Interviewer: The target is a DUF1801 domain-containing protein from the Bacteroidota/Chlorobiota group. Its site spans several strands and the loops beside them, and the binder is a helical minibinder of 85 residues.

Target: MNYSKAVSDYINFAPSDQFEILETLRKLIHTNVKNVSEAIKWNMPVFSNPKNFCYLQSTKNHVTLGFYNPERINDSANLLEGTGKVMKHVKIKSKDEINTELFSKWLKIVSS

Starting binder: MKTKKEIAREMLKELKPLIAEAEAAVEAAKDEDEKAEIYADYAMELPEEAIMGGLTAVLSEEEINKMTPAEVLKKLKERIEELLQ

Predicted starting complex, target first:
């Protein structure tokens, strides 16, 4: 897994109740997408292969997992949120809200 | 014929309506977390080259990448206003 120090520092400085969420999502991203590059852009972890396909954001009360090209996702349950035209996201308040199988499918779709 | 400055000014003009959309959405946001999400989505939608083209005259790339999405959009708005005077 190609982990950058800058993203590791971001996760370590996040609120302590978000540490496990961010680590789990980071691992999920690297597990489901080959040759992932990560960087800090606009003070957030951004993941690419080679184009940006998702981001992580620590807010006060939750973690956000953002997806580029969400029109490629079949979101029948309407879980994606957002007011942007080409970005959508999900909010995650605890580790048990991480839908591993669903997010794995979505990550593979937006990174292909 | 357009100068380099005129080309940069035209690129920044295209960003102005997108920043205004972000600000309108943020004004309607229910809390500070939703504001942060909106700023993140809009900043990530903008072409990175347009953001860097607007800001590197006054900030290094390292400094820009350490700015939050809200700070990036605010600084771009300030740069656009300066260039359109």
């Amino acid at each position: 897994m190609n982990y950058s120090k800058a993203v590791s520092d971001y996760i370590n400085f996040a609120p302590s109740d978000q540490f496990e969420i961010l680590e789990t999502l980071r691992k999920l991203i690297h597990t489901n997408v080959k040759n992932v590059s990560e960087a800090i852009k606009w003070n957030m972890p951004v993941f690419s292969n080679p184009k940006n396909f998702c981001y992580l954001q620590s807010t006060k009360n939750h973690v956000t997992l953002g997806f580029y090209n969400p029109e490629r996702i079949n979101d029948s349950a309407n879980l994606l949120e957002g007011t942007g035209k080409v970005m959508k996201h999900v909010k995650i308040k605890s580790k048990d809200e991480i839908n591993t199988e669903l997010f794995s499918k979505w990550l593979k779709i937006v990174s292909s | 014929m357009k100068t380099k400055k005129e080309i940069a000014r035209e690129m920044l003009k295209e960003l102005k309506p997108l920043i205004a959309e972000a600000e309108a959405a943020v004004e309607a946001a229910k809390d500070e977390d939703e504001k942060a999400e909106i700023y993140a989505d809009y900043a990530m939608e903008l072409p990175e080259e347009a953001i860097m083209g607007g800001l590197t005259a006054v900030l290094s790339e390292e400094e820009i990448n350490k700015m939050t999405p809200a700070e990036v959009l605010k600084k771009l708005k300030e740069r656009i206003e300066e260039l359109l005077q």

How do they meet?

Designer: The binder's second helix lies across the target's strands, covering a hydrophobic patch around target M44, Y55 and M87, while later helices gather around target W42 in a loop. All structures and outcomes here are computed predictions, plausible but not verified by measurement.

Interviewer: The first variant changes the binder from A to V at position 40 and V to I at position 72. The alanine rests on target M44 and Y55, the valine on target W42. What happens to binding?

Designer: It likely goes down. Both new residues keep those partners, but binder D33 loses hydrogen bonds to target T59 and K60. Extra bulk may displace the second helix, though neither change can be blamed alone.

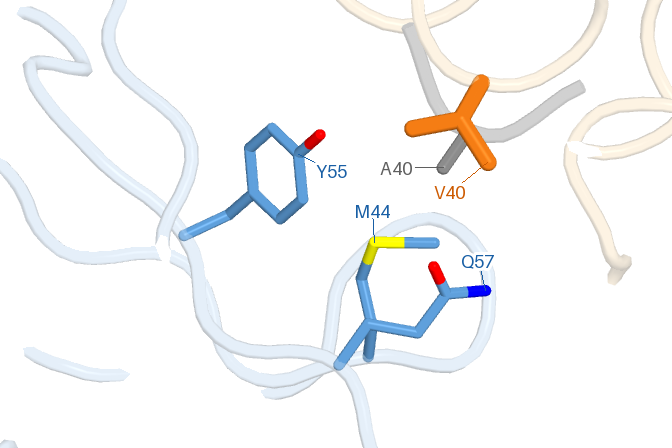
A to V at position 40, with the old side chain gray, the new one orange, and target M44, Y55 and Q57 blue. Only one of the repeated predictions is pictured each time, with dashes for its possible hydrogen bonds; a bond that most other predictions lack is treated as absent in the text.

Interviewer: Suppose we have P to K at position 17 and N to D at position 65. The proline has no lasting target contact, while the asparagine lies against target K41. Is this a poorer binder?

Designer: Yes, it is predicted to be poorer. The lysine finds no steady partner. Binder D65 keeps the backbone hydrogen bonds to target W42 and N43 but loses the packing against K41. That may matter, as may an effect of replacing proline on the first helix.

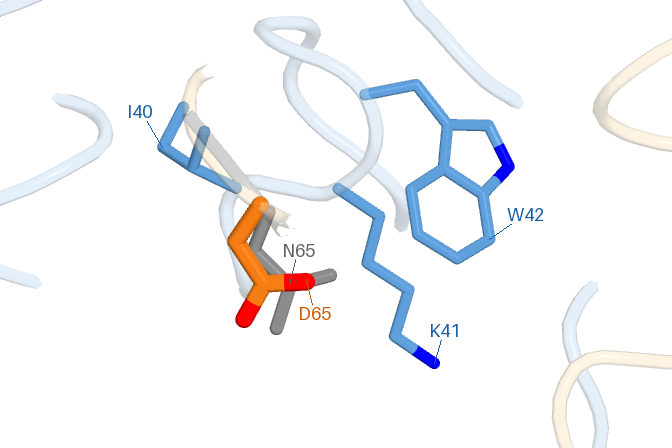
N to D at position 65, with target I40, K41 and W42.

Interviewer: Take M to L at position 67, a loop residue whose backbone bonds to that of target N43. The claim is that this binds better. Agree or disagree?

Designer: Agree, it is predicted to bind better, and it becomes the working design. Leucine keeps the same backbone bond, so the contacts do not explain the gain.

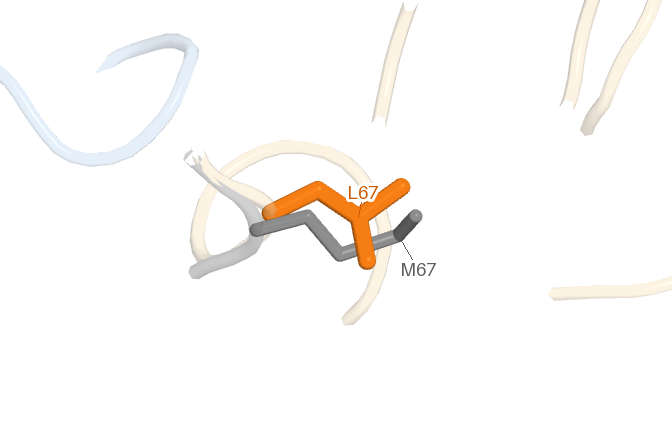
M to L at position 67, with no target residue near enough to draw.

Interviewer: Next come E to K at position 48 and I to L at position 51, in the third helix. Both old residues touch target W42, and the glutamate forms a salt bridge with target K41. Does the pair strengthen or weaken the complex?

Designer: It greatly weakens the modelled complex. Leucine still touches target W42, but binder K48 loses that contact and puts a positive charge beside target K41. Turning attraction into repulsion is the likeliest cause, although the leucine may contribute.

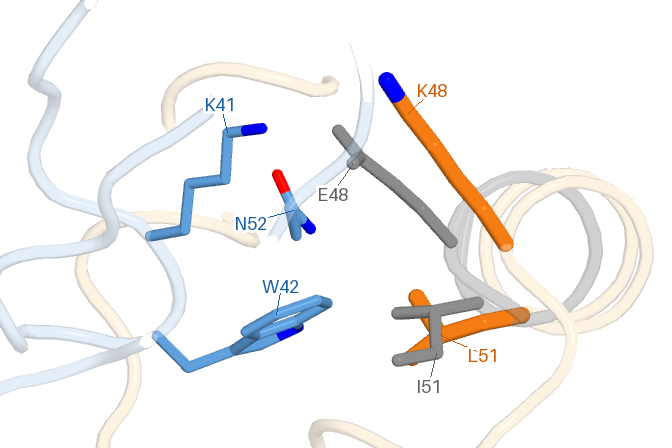
E to K at position 48 and I to L at position 51, with target K41, W42 and N52.

Interviewer: In the second helix, binder D41 hydrogen-bonds to target Y55 and H89 and touches M87. Is D to E at position 41 a gain or a loss for binding?

Designer: Seemingly neither; the prediction is a wash, so aspartate stays. The longer glutamate keeps target H89 and M87, gives up Y55, and reaches G82 and the backbone of T83. The new contacts may offset the lost ones.

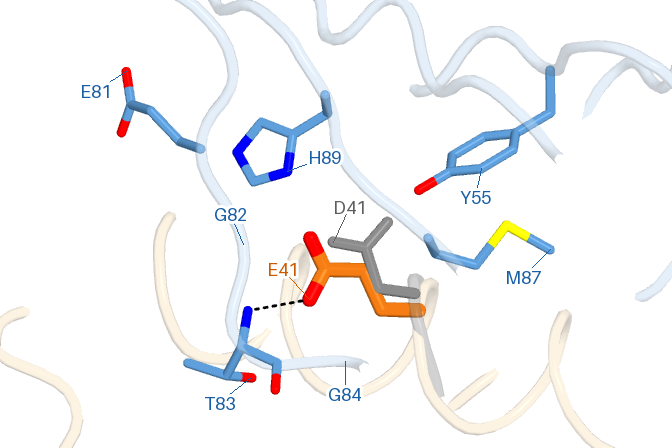
D to E at position 41, with target Y55, G82, T83, M87 and H89.

Interviewer: Is binding lost with A to I at position 40, where alanine sits against target M44 and Y55?

Designer: Yes, predicted binding declines. Isoleucine touches the same pair, but binder D33 loses hydrogen bonds to target K60 and N61. As in the valine variant, a larger residue here comes with losses further along the helix, suggesting that alanine lets it sit close.

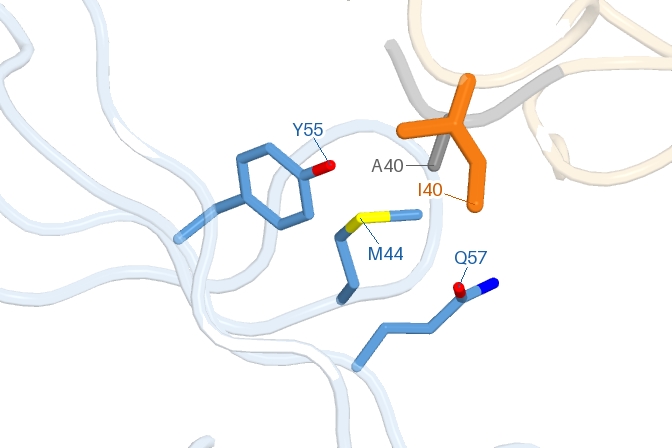
A to I at position 40, with target M44, Y55 and Q57.

Interviewer: The binder's own M44 nestles among target W42, M44, V46, Y55 and M87. What happens to binding with M to W at position 44?

Designer: It likely goes down. Tryptophan keeps those neighbours and adds target K41 and Y68, but the helix loses hydrogen bonds to target Q57 and H62. The large, rigid ring probably fits only at a cost elsewhere.

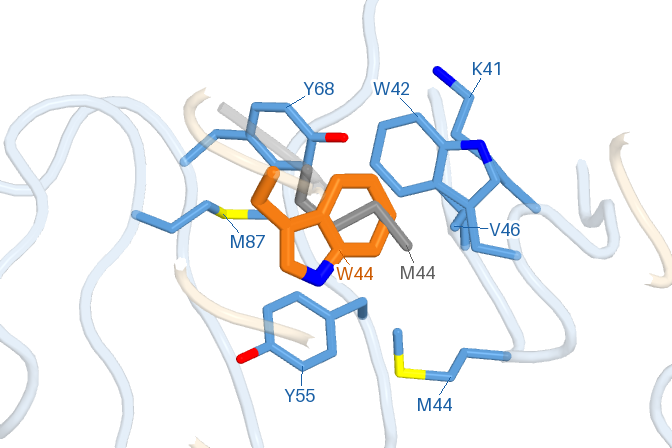
M to W at position 44, with target K41, W42, M44, V46, Y55, Y68 and M87.

Interviewer: Suppose E to Q at position 48 replaces the glutamate that pairs with target K41 and leans on W42. Does the binder become poorer?

Designer: Yes, poorer by prediction. Glutamine hydrogen-bonds to target K41, but the salt bridge and the packing are gone. Since its size is so similar, this suggests that the negative charge matters, which also fits the larger loss in the lysine variant.

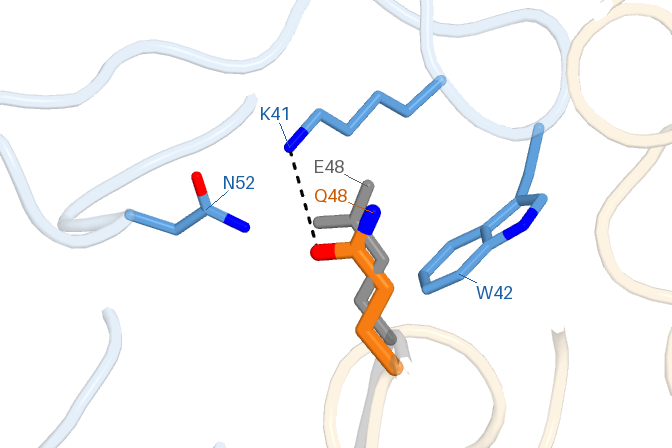
E to Q at position 48, with target K41, W42 and N52.

Interviewer: Consider A to L at position 43 with M to I at position 44. The alanine only grazes target W42, while the methionine fills the hydrophobic patch. If I claim better binding, do you agree?

Designer: I disagree; it is expected to bind far worse. Leucine does settle against target W42, but isoleucine loses W42 and V46 while picking up Y68. A shorter, branched chain may lack methionine's reach, though this variant cannot separate the changes.

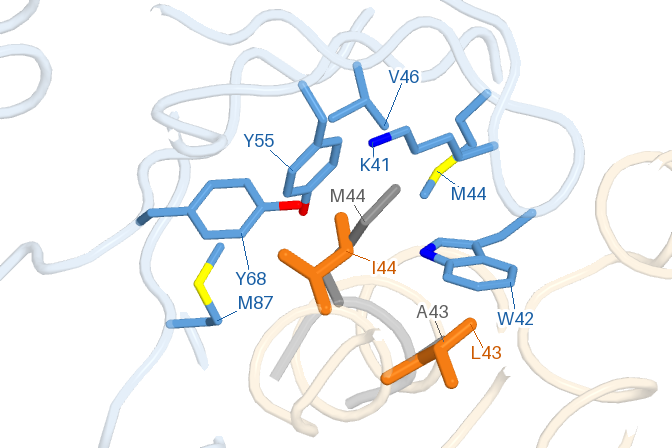
A to L at position 43 and M to I at position 44, with target W42, M44, V46, Y55, Y68 and M87.

Interviewer: Now take E to D at position 37 and A to V at position 43. The glutamate hydrogen-bonds to target H62 and H89 and pairs with K91, but sits near the like-charged E81. The alanine just brushes target W42. Is the complex strengthened or weakened?

Designer: Strengthened, in the prediction, and both changes join L67 in the working design. Aspartate gives up the salt bridge, avoids target E81, and hydrogen-bonds to Q57, H62 and T64. Valine rests against target W42. A better polar fit, added hydrophobic contact or both could account for the gain.

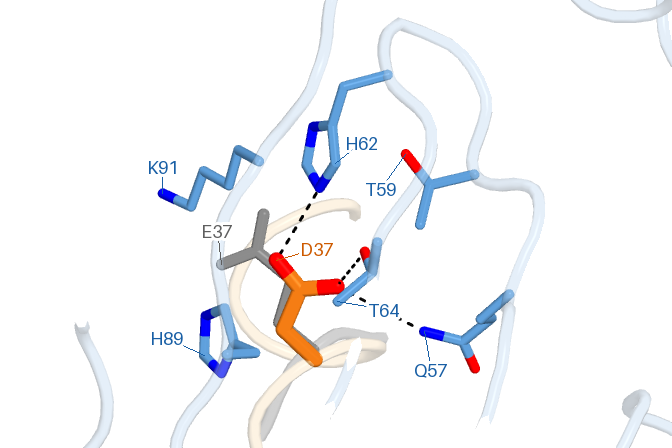
E to D at position 37, with target Q57, H62, T64, H89 and K91.

Interviewer: Binder K66, in the fourth helix, hardly reaches target N43. In your view, is K to A at position 66 a gain or a loss?

Designer: Seemingly neither, as computed binding is about equal, and lysine stays. Alanine is just as marginal to target N43, so this side chain probably contributes little.

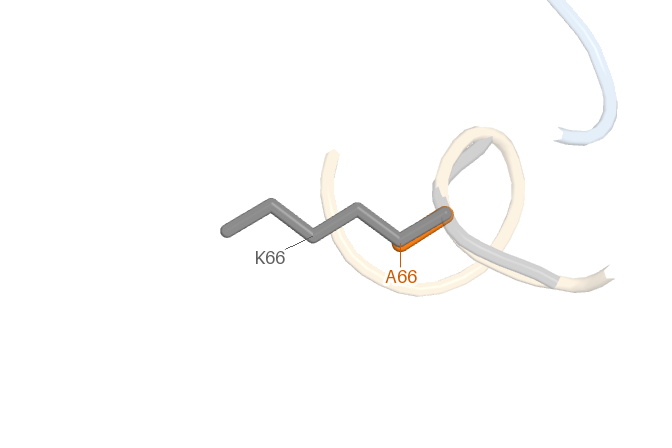
K to A at position 66, with no target residue near enough to draw.

Interviewer: Binder M44 now touches target N52 as well as the hydrophobic patch. Is binding lost with M to I at position 44 alone?

Designer: Yes, it is predicted to decline. Isoleucine again gains target Y68 but misses W42 and V46, and now N52 too. Other binder residues gain contact with target W42 without rescuing the result, which supports the idea that methionine's long, flexible chain suits this spot.

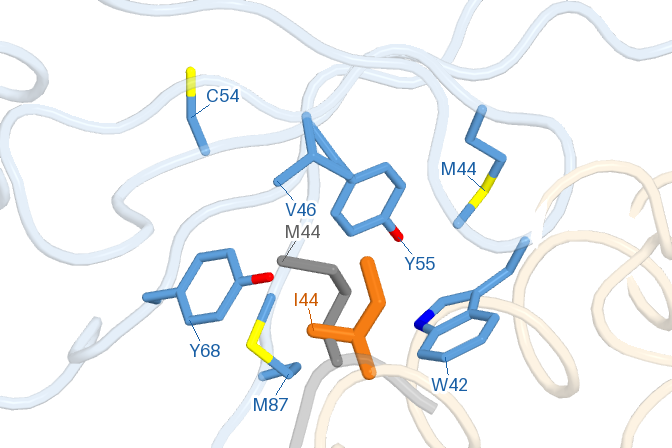
M to I at position 44, with target W42, M44, V46, Y55, Y68 and M87.

Interviewer: Binder N65 touches target K41 and bonds to the backbone of W42 and N43. What happens to binding with N to Y at position 65?

Designer: It likely stays put, and the working design keeps asparagine. Tyrosine retains target K41, adds packing against W42 and preserves the bonds between backbones. Those need no particular side chain, which may help explain the tolerance.

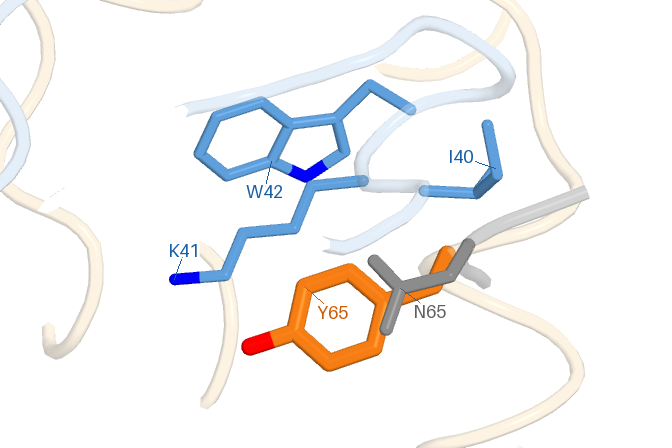
N to Y at position 65, with target I40, K41 and W42.

Interviewer: Suppose we have D to L at position 37 and E to R at position 45. The aspartate bonds to target Q57, H62 and T64, and the glutamate to the backbone of target K85, V86 and M87. Is the binder poorer?

Designer: Yes, far poorer in the prediction. Leucine touches target T64 and K91, but its side chain cannot hydrogen-bond, and arginine only skims the loop. Losing both sets of bonds probably explains the drop, with each change's share unknown.

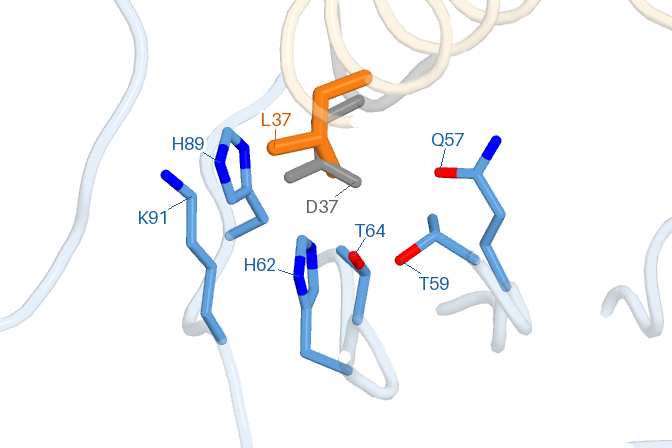
D to L at position 37, with target Q57, H62, T64, H89 and K91.

Interviewer: Take E to Q at position 45 alone, replacing that same glutamate on the target's loop backbone. The claim is that it binds better. Agree or disagree?

Designer: Disagree; modelled binding is worse. Glutamine touches only target V86, and the backbone bonds vanish. The loop presumably offers NH groups that hold a negative carboxylate better than a neutral amide or a positive arginine.

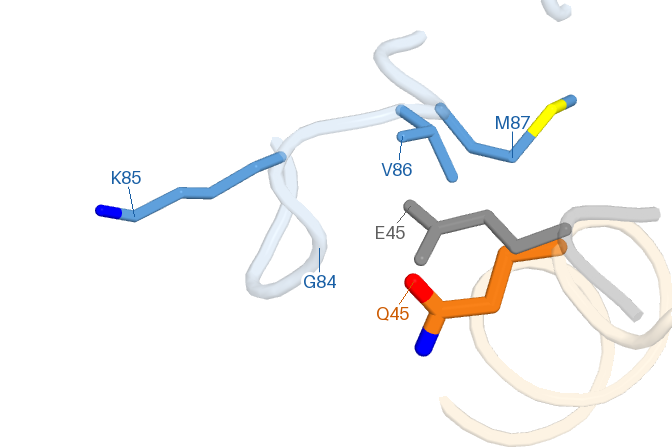
E to Q at position 45, with target G84, K85, V86 and M87.

Interviewer: Consider M to F at position 44, in the hydrophobic patch, with P to V at position 69, where the fifth helix's proline meets target M44. Does that strengthen or weaken the complex?

Designer: It is expected to weaken it. Phenylalanine trades target N52 for Y68, and valine adds target W42, while binder E48 and N65 lose some hydrogen bonding. A rigid ring may again fit less well than methionine, but removing proline could also matter.

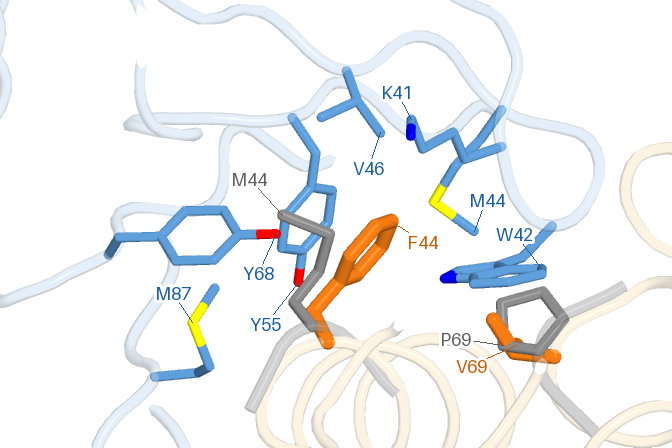
M to F at position 44 and P to V at position 69, with target W42, M44, V46, Y55, Y68 and M87.

Interviewer: Is A to D at position 40, replacing the alanine against target M44 and Y55, a gain or a loss?

Designer: Seemingly a large loss in predicted binding. Aspartate hydrogen-bonds to target Q57 but abandons that packing, and binder D33 loses its bonds to target T59 and K60. A charge is probably costly in this tight, hydrophobic spot.

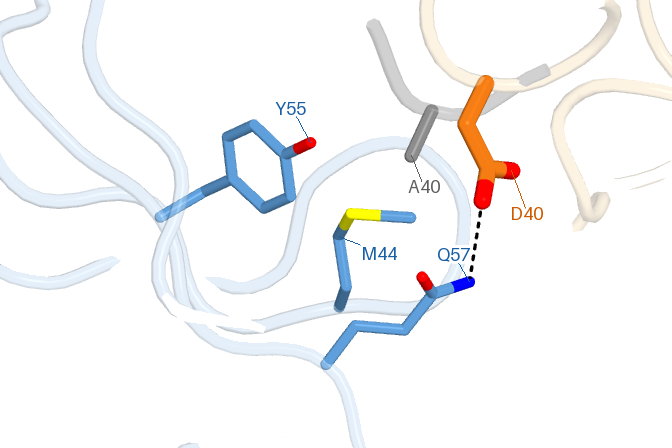
A to D at position 40, with target M44, Y55 and Q57.

Interviewer: Which design comes out best overall?

Designer: The one carrying E to D at position 37, A to V at position 43 and M to L at position 67. It is predicted to bind better than the start, with a confidently modelled interface.

Its sequence is: MKTKKEIAREMLKELKPLIAEAEAAVEAAKDEDEKADIYADYVMELPEEAIMGGLTAVLSEEEINKLTPAEVLKKLKERIEELLQ

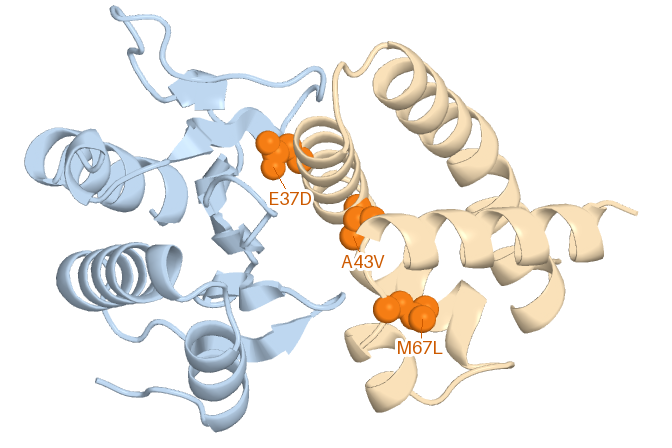
The whole final complex, with the target pale blue, the binder pale orange, and side chains that differ from the start as orange spheres.

Interviewer: What does this target want from a binder?

Designer: The predictions favor a closely seated second helix, with a small alanine at position 40 and a flexible methionine at 44 on the hydrophobic patch. Around them they favor acidic residues: binder E45 for the loop backbone at target K85 to M87, and binder E48 for target K41. Either aspartate or glutamate serves at position 41, facing target H89.

As a pair, they favor binder D37, bonding to target Q57, H62 and T64, and binder V43, against target W42. Binder positions 65 and 67 hold the target's W42 loop through backbone bonds, with leucine preferred to methionine at 67 for no evident reason. Tyrosine at 65 and alanine at 66 are tolerated.

The predictions argue against bulk or negative charge at binder position 40, isoleucine or aromatic rings at 44, and neutralizing or reversing the charges at 45 and 48. They also suggest judging each change across the whole interface, since a side chain that touches more of the target can cost hydrogen bonds elsewhere.